# Tuning an antibody against a NIPSNAP domain-containing protein

The surface this antibody covered on its target, a NIPSNAP domain-containing protein, was mostly helix, with some adjoining loops. It offered acidic side chains, several arginines, and nonpolar stretches of leucine, isoleucine, alanine and glycine. Everything said here about binding, from contacts to outcomes, comes from computed structures rather than measurements.

Target sequence: MLVEQRTYWLKPGSVSTFLSLYEAEGLAIQAGALGRLLGYYFSETGDLNRVIQLWGFDSFEDRTRRKAILSGNPQWKSFVGRAGSMIERQSTELLTPAPFSPVS

Starting antibody Fv: VH: QVQLVQSGAEVKKPGASVKVSCKAFGYTFTDDYIHWVRQAPGQGLEWVGWISPRRDRTRYAQKFQGRVTMTRDTSISTAYMELSRLRSDDTAVYYCARVTPTRFTRLDSWGQGTMVTVSS VL: DIQMTQSPSSVSASVGDRVTIACQASQYIYDELNWYQQRPGKAPQLLIYAASRLQSGVPSRFSGSGSGTDFTLTINSLQPEDFATYYCQQYYSLEWTFGGGTKLEIK

Residues are numbered sequentially along each chain, and antibody residues are marked heavy or light. Each trial was compared with the parent, the best design up to that point.

## 1. Light D31E

Light D31E left the modelled interface about the same, and the parent stayed. The aspartate had formed salt bridges with target R65 and R66, whereas the longer glutamate paired only with R65. Nearby, light E32 gained a hydrogen bond to the backbone of target A33, so gains and losses may have balanced.

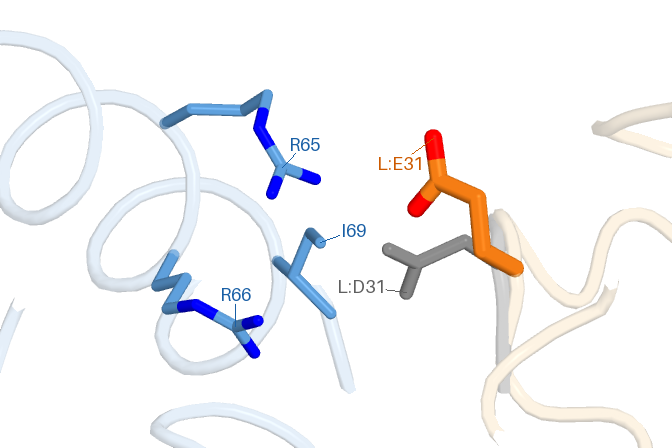
Light D31E beside target R65, R66 and I69, with the old side chain gray, the new one orange and target residues blue. The close-ups each come from a single predicted structure, whose polar contacts are dashed; the text counts only contacts that most of the models share.

## 2. Light Y92L + L94E

With light Y92L + L94E, the modelled interface deteriorated sharply. In the parent, light Y92 lay against target N73 and P74, and light L94 against target E25, I29 and Q75. The variant could not be placed reliably, so its contacts were unknown. Repulsion between the new glutamate and target E25 was one possible cause.

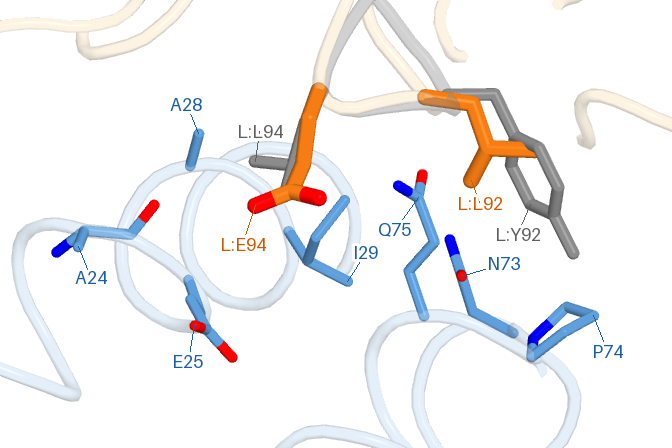
Light Y92L + L94E laid onto the parent's pose, near target E25, I29, N73, P74 and Q75.

## 3. Heavy R106L + light E32F

Heavy R106L + light E32F made the modelled interface deteriorate. Heavy position 106 had no lasting target contact with either side chain. Light E32 had only grazed target G32, A33 and I69, and phenylalanine packed against them. That added packing brought no net benefit, and elsewhere heavy R57 lost its salt bridge to target E23.

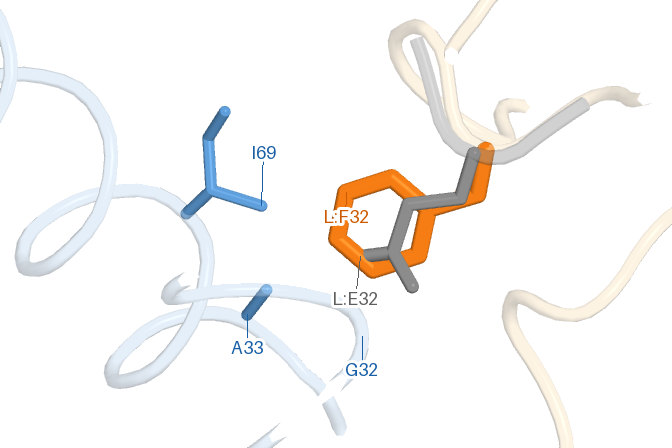
Light E32F with target G32, A33 and I69.

## 4. Heavy R103Y

Heavy R103Y improved the modelled interface greatly and was carried forward. The arginine had found no steady partner, while tyrosine lay against target R36 and hydrogen-bonded to it. Its neighbor, heavy T102, gained hydrogen bonding to the backbone of target L37. A neutral aromatic ring probably suited target R36 better than another positive charge, letting CDR-H3 settle against this loop.

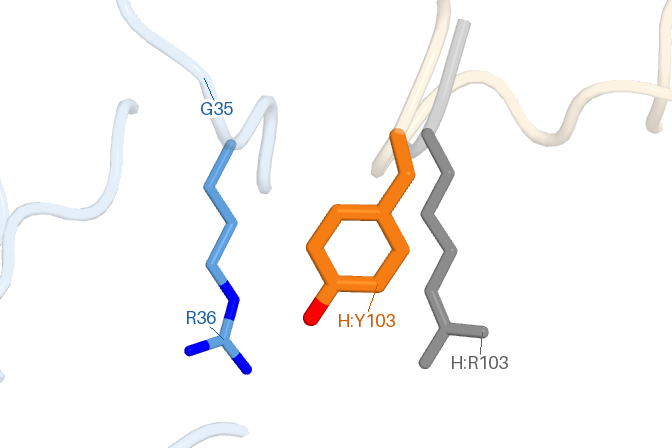
Heavy R103Y beside target G35 and R36.

## 5. Light Y92N

The modelled interface held steady with light Y92N, which was not kept. Asparagine gave up the ring's packing against target N73 and P74 but preserved the hydrogen bond from its own backbone to N73. The ring therefore seemed dispensable.

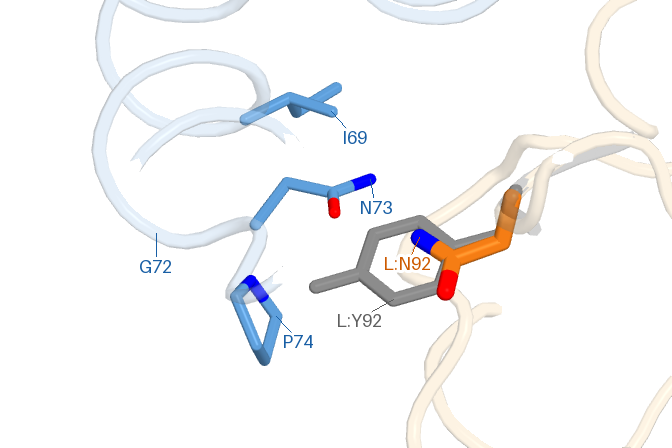
Light Y92N near target I69, G72, N73 and P74.

## 6. Heavy F104I + R106K

After heavy F104I + R106K, the modelled interface deteriorated badly. Isoleucine still touched target L27, A28 and A31, as phenylalanine had, while lysine lost the arginine's faint contact with target G35. Heavy T102 also lost a hydrogen bond to the backbone of target L37. A branched side chain may have covered the helix less well than a flat ring, though the mutations were not separated.

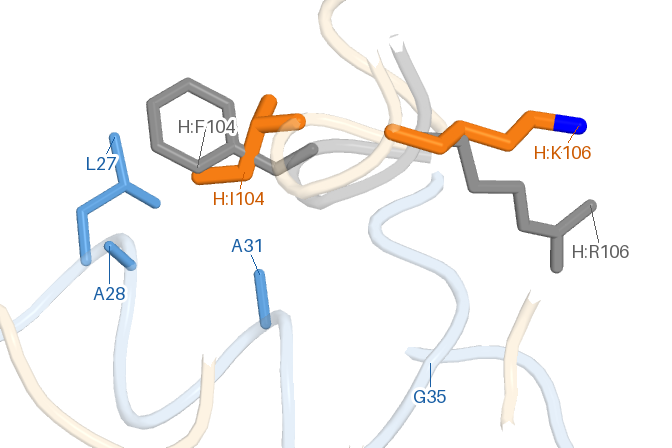
Heavy F104I + R106K with target L27, A28, A31 and G35.

## 7. Heavy Y103D + light Y30F

Heavy Y103D + light Y30F caused a large deterioration of the modelled interface. No dependable pose emerged. The heavy mutation removed the ring that had engaged target R36, and the light mutation took the hydroxyl off a ring resting on target I69. Given trial 4, losing heavy Y103 was the likelier cause.

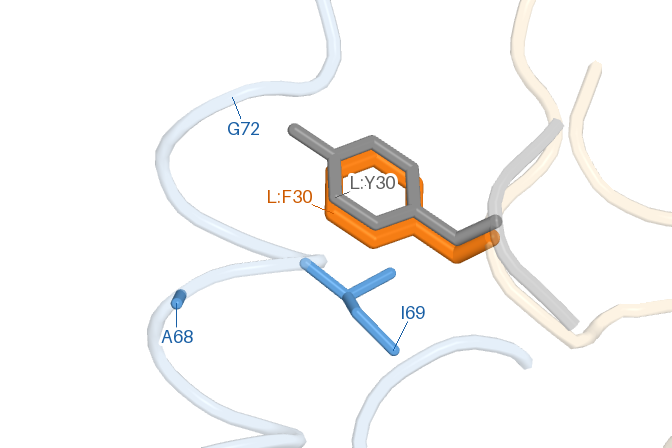
Light Y30F laid onto the parent's pose, beside target A68, I69 and G72.

## 8. Heavy F104Y + light D31W

With heavy F104Y + light D31W, the modelled interface deteriorated steeply. Tyrosine retained contact with target L27, A28 and A31 but brought a hydroxyl to that nonpolar patch. Tryptophan replaced the aspartate's salt bridge to target R65 with packing against R65 and I69. Either burying a polar group or trading a charge pair for bulk could have been costly.

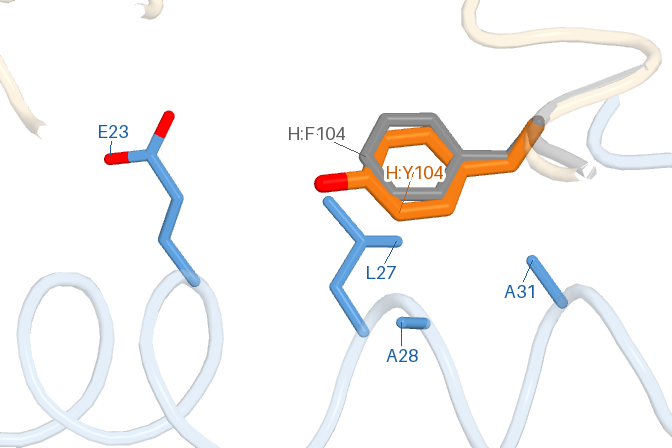
Heavy F104Y near target E23, L27, A28 and A31.

## 9. Heavy R57Y

Heavy R57Y made little difference to the modelled interface, so the parent was retained. Like arginine, tyrosine hydrogen-bonded to target S20 and rested against S20 and E23. Reach and a polar tip apparently mattered more here than charge.

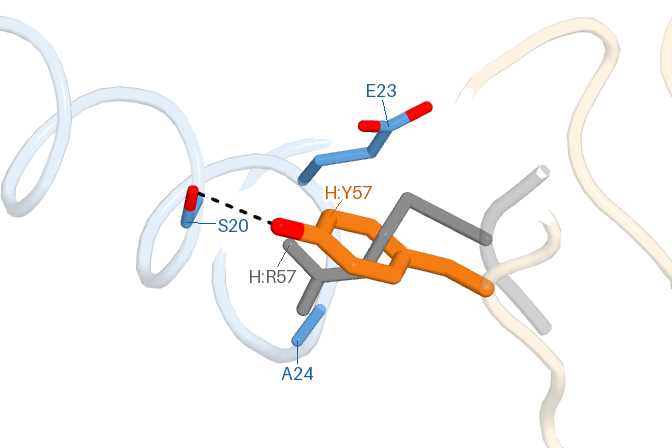
Heavy R57Y with target S20, E23 and A24.

## 10. Light S93P

The modelled interface deteriorated severely with light S93P. Serine had hydrogen-bonded to target Q75, which proline only brushed, and light L94 also lost its packing against that glutamine. Proline has no hydrogen-bond donor and restricts the backbone, so it may have both removed a bond and distorted CDR-L3.

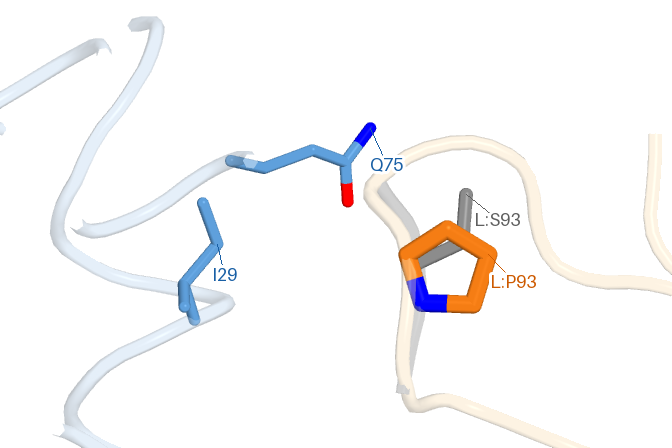
Light S93P beside target I29 and Q75.

## 11. Heavy T102E + light Y92H

Heavy T102E + light Y92H improved the modelled interface, and the variant became the parent. Glutamate kept the backbone-to-backbone hydrogen bond with target L37 and added packing and a salt bridge with target R36. Histidine maintained the contacts with target N73 but not P74, and light R53 gained a salt bridge to target D62. The charge pair at target R36 plausibly helped, although neither mutation was tried alone.

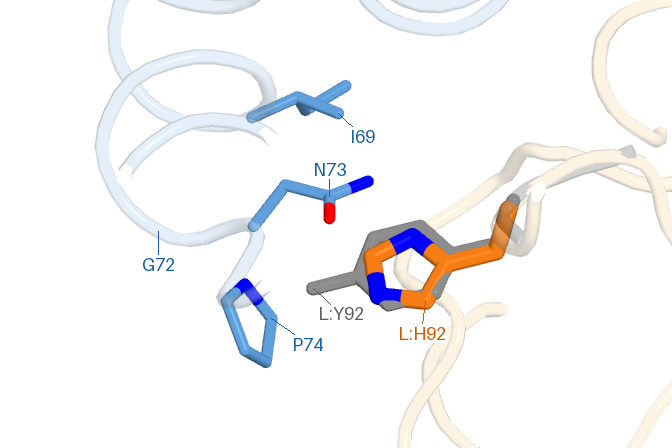
Light Y92H near target I69, G72, N73 and P74.

## 12. Heavy R55G + P101L

Under heavy R55G + P101L, the modelled interface deteriorated greatly. Leucine packed against target L27 and L37, where proline had only skimmed L37. Glycine, however, lost the arginine's salt bridge to target E23, and acidic heavy D56 now sat close to that glutamate. Charge repulsion or looser loops may have outweighed the new packing.

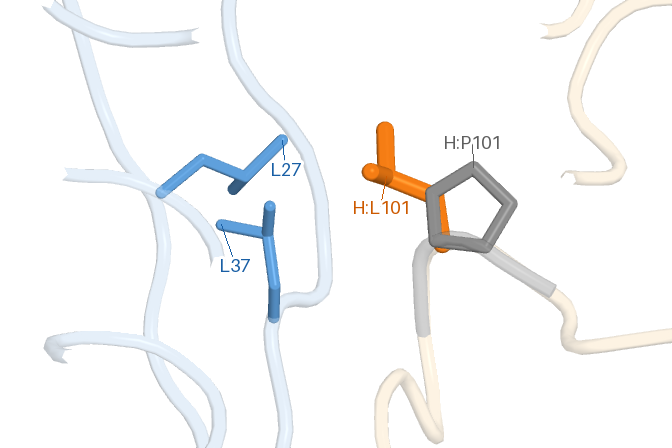
Heavy P101L with target L27 and L37.

## 13. Heavy S52N + D108Q

The modelled interface improved with heavy S52N + D108Q, and both mutations were kept. Asparagine hydrogen-bonded to target E23 as serine had, and heavy position 108 had no steady target contact before or after. Heavy W50 gained packing against target E23, and heavy T105 against target G32, while heavy R55 lost its salt bridge and light S93 its hydrogen bond. These mixed shifts did not clearly explain the gain.

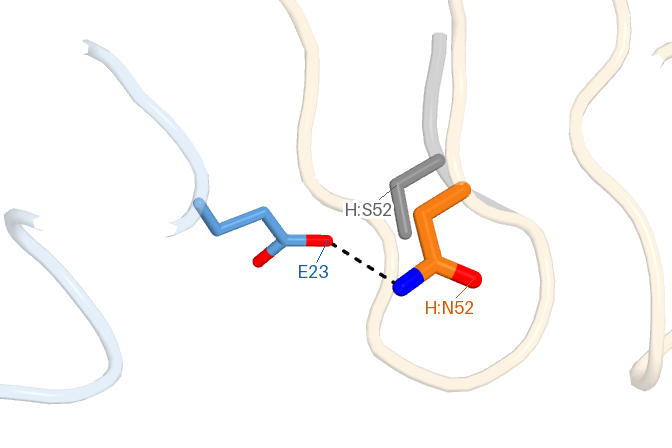
Heavy S52N beside target E23.

## 14. Light L94I

Light L94I left the modelled interface essentially unchanged and was not adopted. Isoleucine lost the leucine's contact with target I29 but still lay against target E25 and Q75, and its backbone still bonded to Q75. The exact branching seemed unimportant.

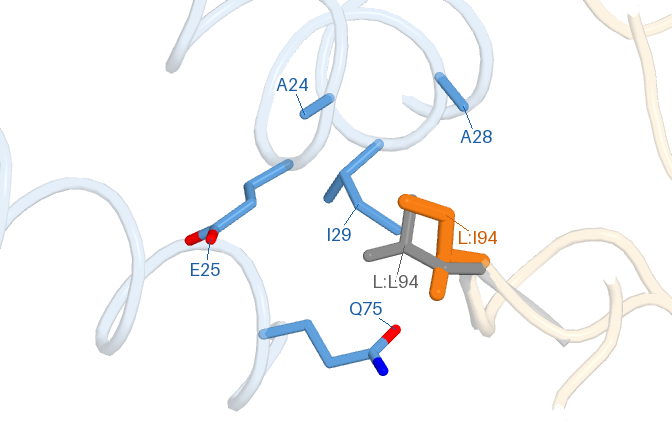
Light L94I among target A24, E25, A28, I29 and Q75.

## 15. Heavy F104R

Heavy F104R made the modelled interface deteriorate sharply. Phenylalanine had covered target L27, A28 and A31, but arginine reached only L27. Heavy R57 and E102 lost contacts too. A flexible, charged side chain probably fitted this nonpolar patch poorly and unsettled the surrounding loops.

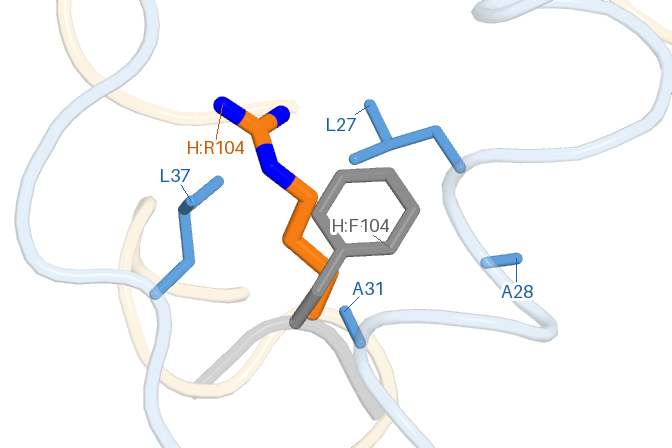
Heavy F104R with target L27, A28, A31 and L37.

## 16. Light L94K

With light L94K, the modelled interface stayed about level, and the parent stood. Lysine preserved the leucine's contacts with target E25, I29 and Q75 and added a salt bridge to E25. Its long hydrocarbon stem likely stood in for leucine, while the new charge pair may have been offset by light R53 losing its bridge to target D62.

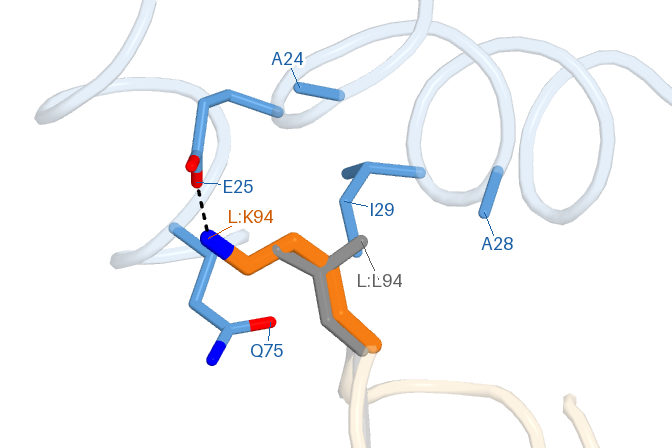
Light L94K among target A24, E25, A28, I29 and Q75.

## 17. Light E32F + H92Y

Light E32F + H92Y brought a severe deterioration of the modelled interface. Phenylalanine packed against target G32, A33 and I69 but lost the glutamate's hydrogen bond to the A33 backbone. Tyrosine kept the backbone bond to target N73 but lost the histidine's side-chain bond. Light E32F had also featured in the setback of trial 3, which cast suspicion on it without isolating it.

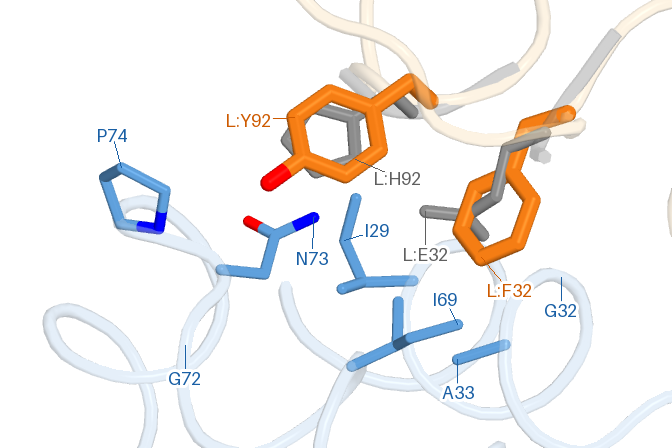
Light E32F + H92Y near target G32, A33, I69 and N73.

## The best design and what the predictions favor

The best design came from trial 13 and carried heavy S52N + T102E + R103Y + D108Q + light Y92H. Its interface was confidently predicted and greatly improved over the start.

Final sequence: VH: QVQLVQSGAEVKKPGASVKVSCKAFGYTFTDDYIHWVRQAPGQGLEWVGWINPRRDRTRYAQKFQGRVTMTRDTSISTAYMELSRLRSDDTAVYYCARVTPEYFTRLQSWGQGTMVTVSS VL: DIQMTQSPSSVSASVGDRVTIACQASQYIYDELNWYQQRPGKAPQLLIYAASRLQSGVPSRFSGSGSGTDFTLTINSLQPEDFATYYCQQYHSLEWTFGGGTKLEIK

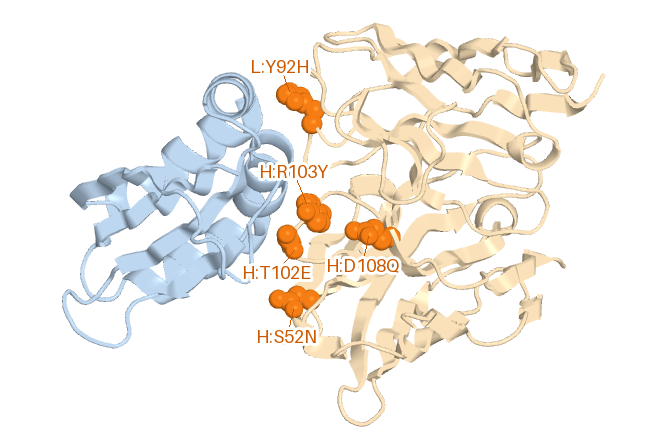
The final complex, with the target pale blue, the antibody pale orange and side chains that differ from the start as orange spheres.

The predictions favor an interface built around CDR-H3. The clearest preferences are phenylalanine at heavy 104, over target L27, A28 and A31, and tyrosine at heavy 103, against target R36. Glutamate at heavy 102 appears to complement that arginine while its backbone pairs with target L37. Around target S20 and E23, the models place hydrogen-bonding side chains at heavy 33, 52 and 57.

On the light chain, the favored designs keep backbone hydrogen bonds from positions 92 and 94 to target N73 and Q75. Side chains there have more freedom: tyrosine, asparagine or histidine at light 92, and leucine, isoleucine or lysine at light 94.

The predictions argue most directly against arginine at heavy 103 or 104 and proline at light 93. Paired mutations also suggest caution with other replacements of heavy Y103 or F104, an acid near target E25, and bulky aromatics in place of light D31 or E32. In these models, extra packing did not pay when it came at the expense of those acidic residues' polar contacts.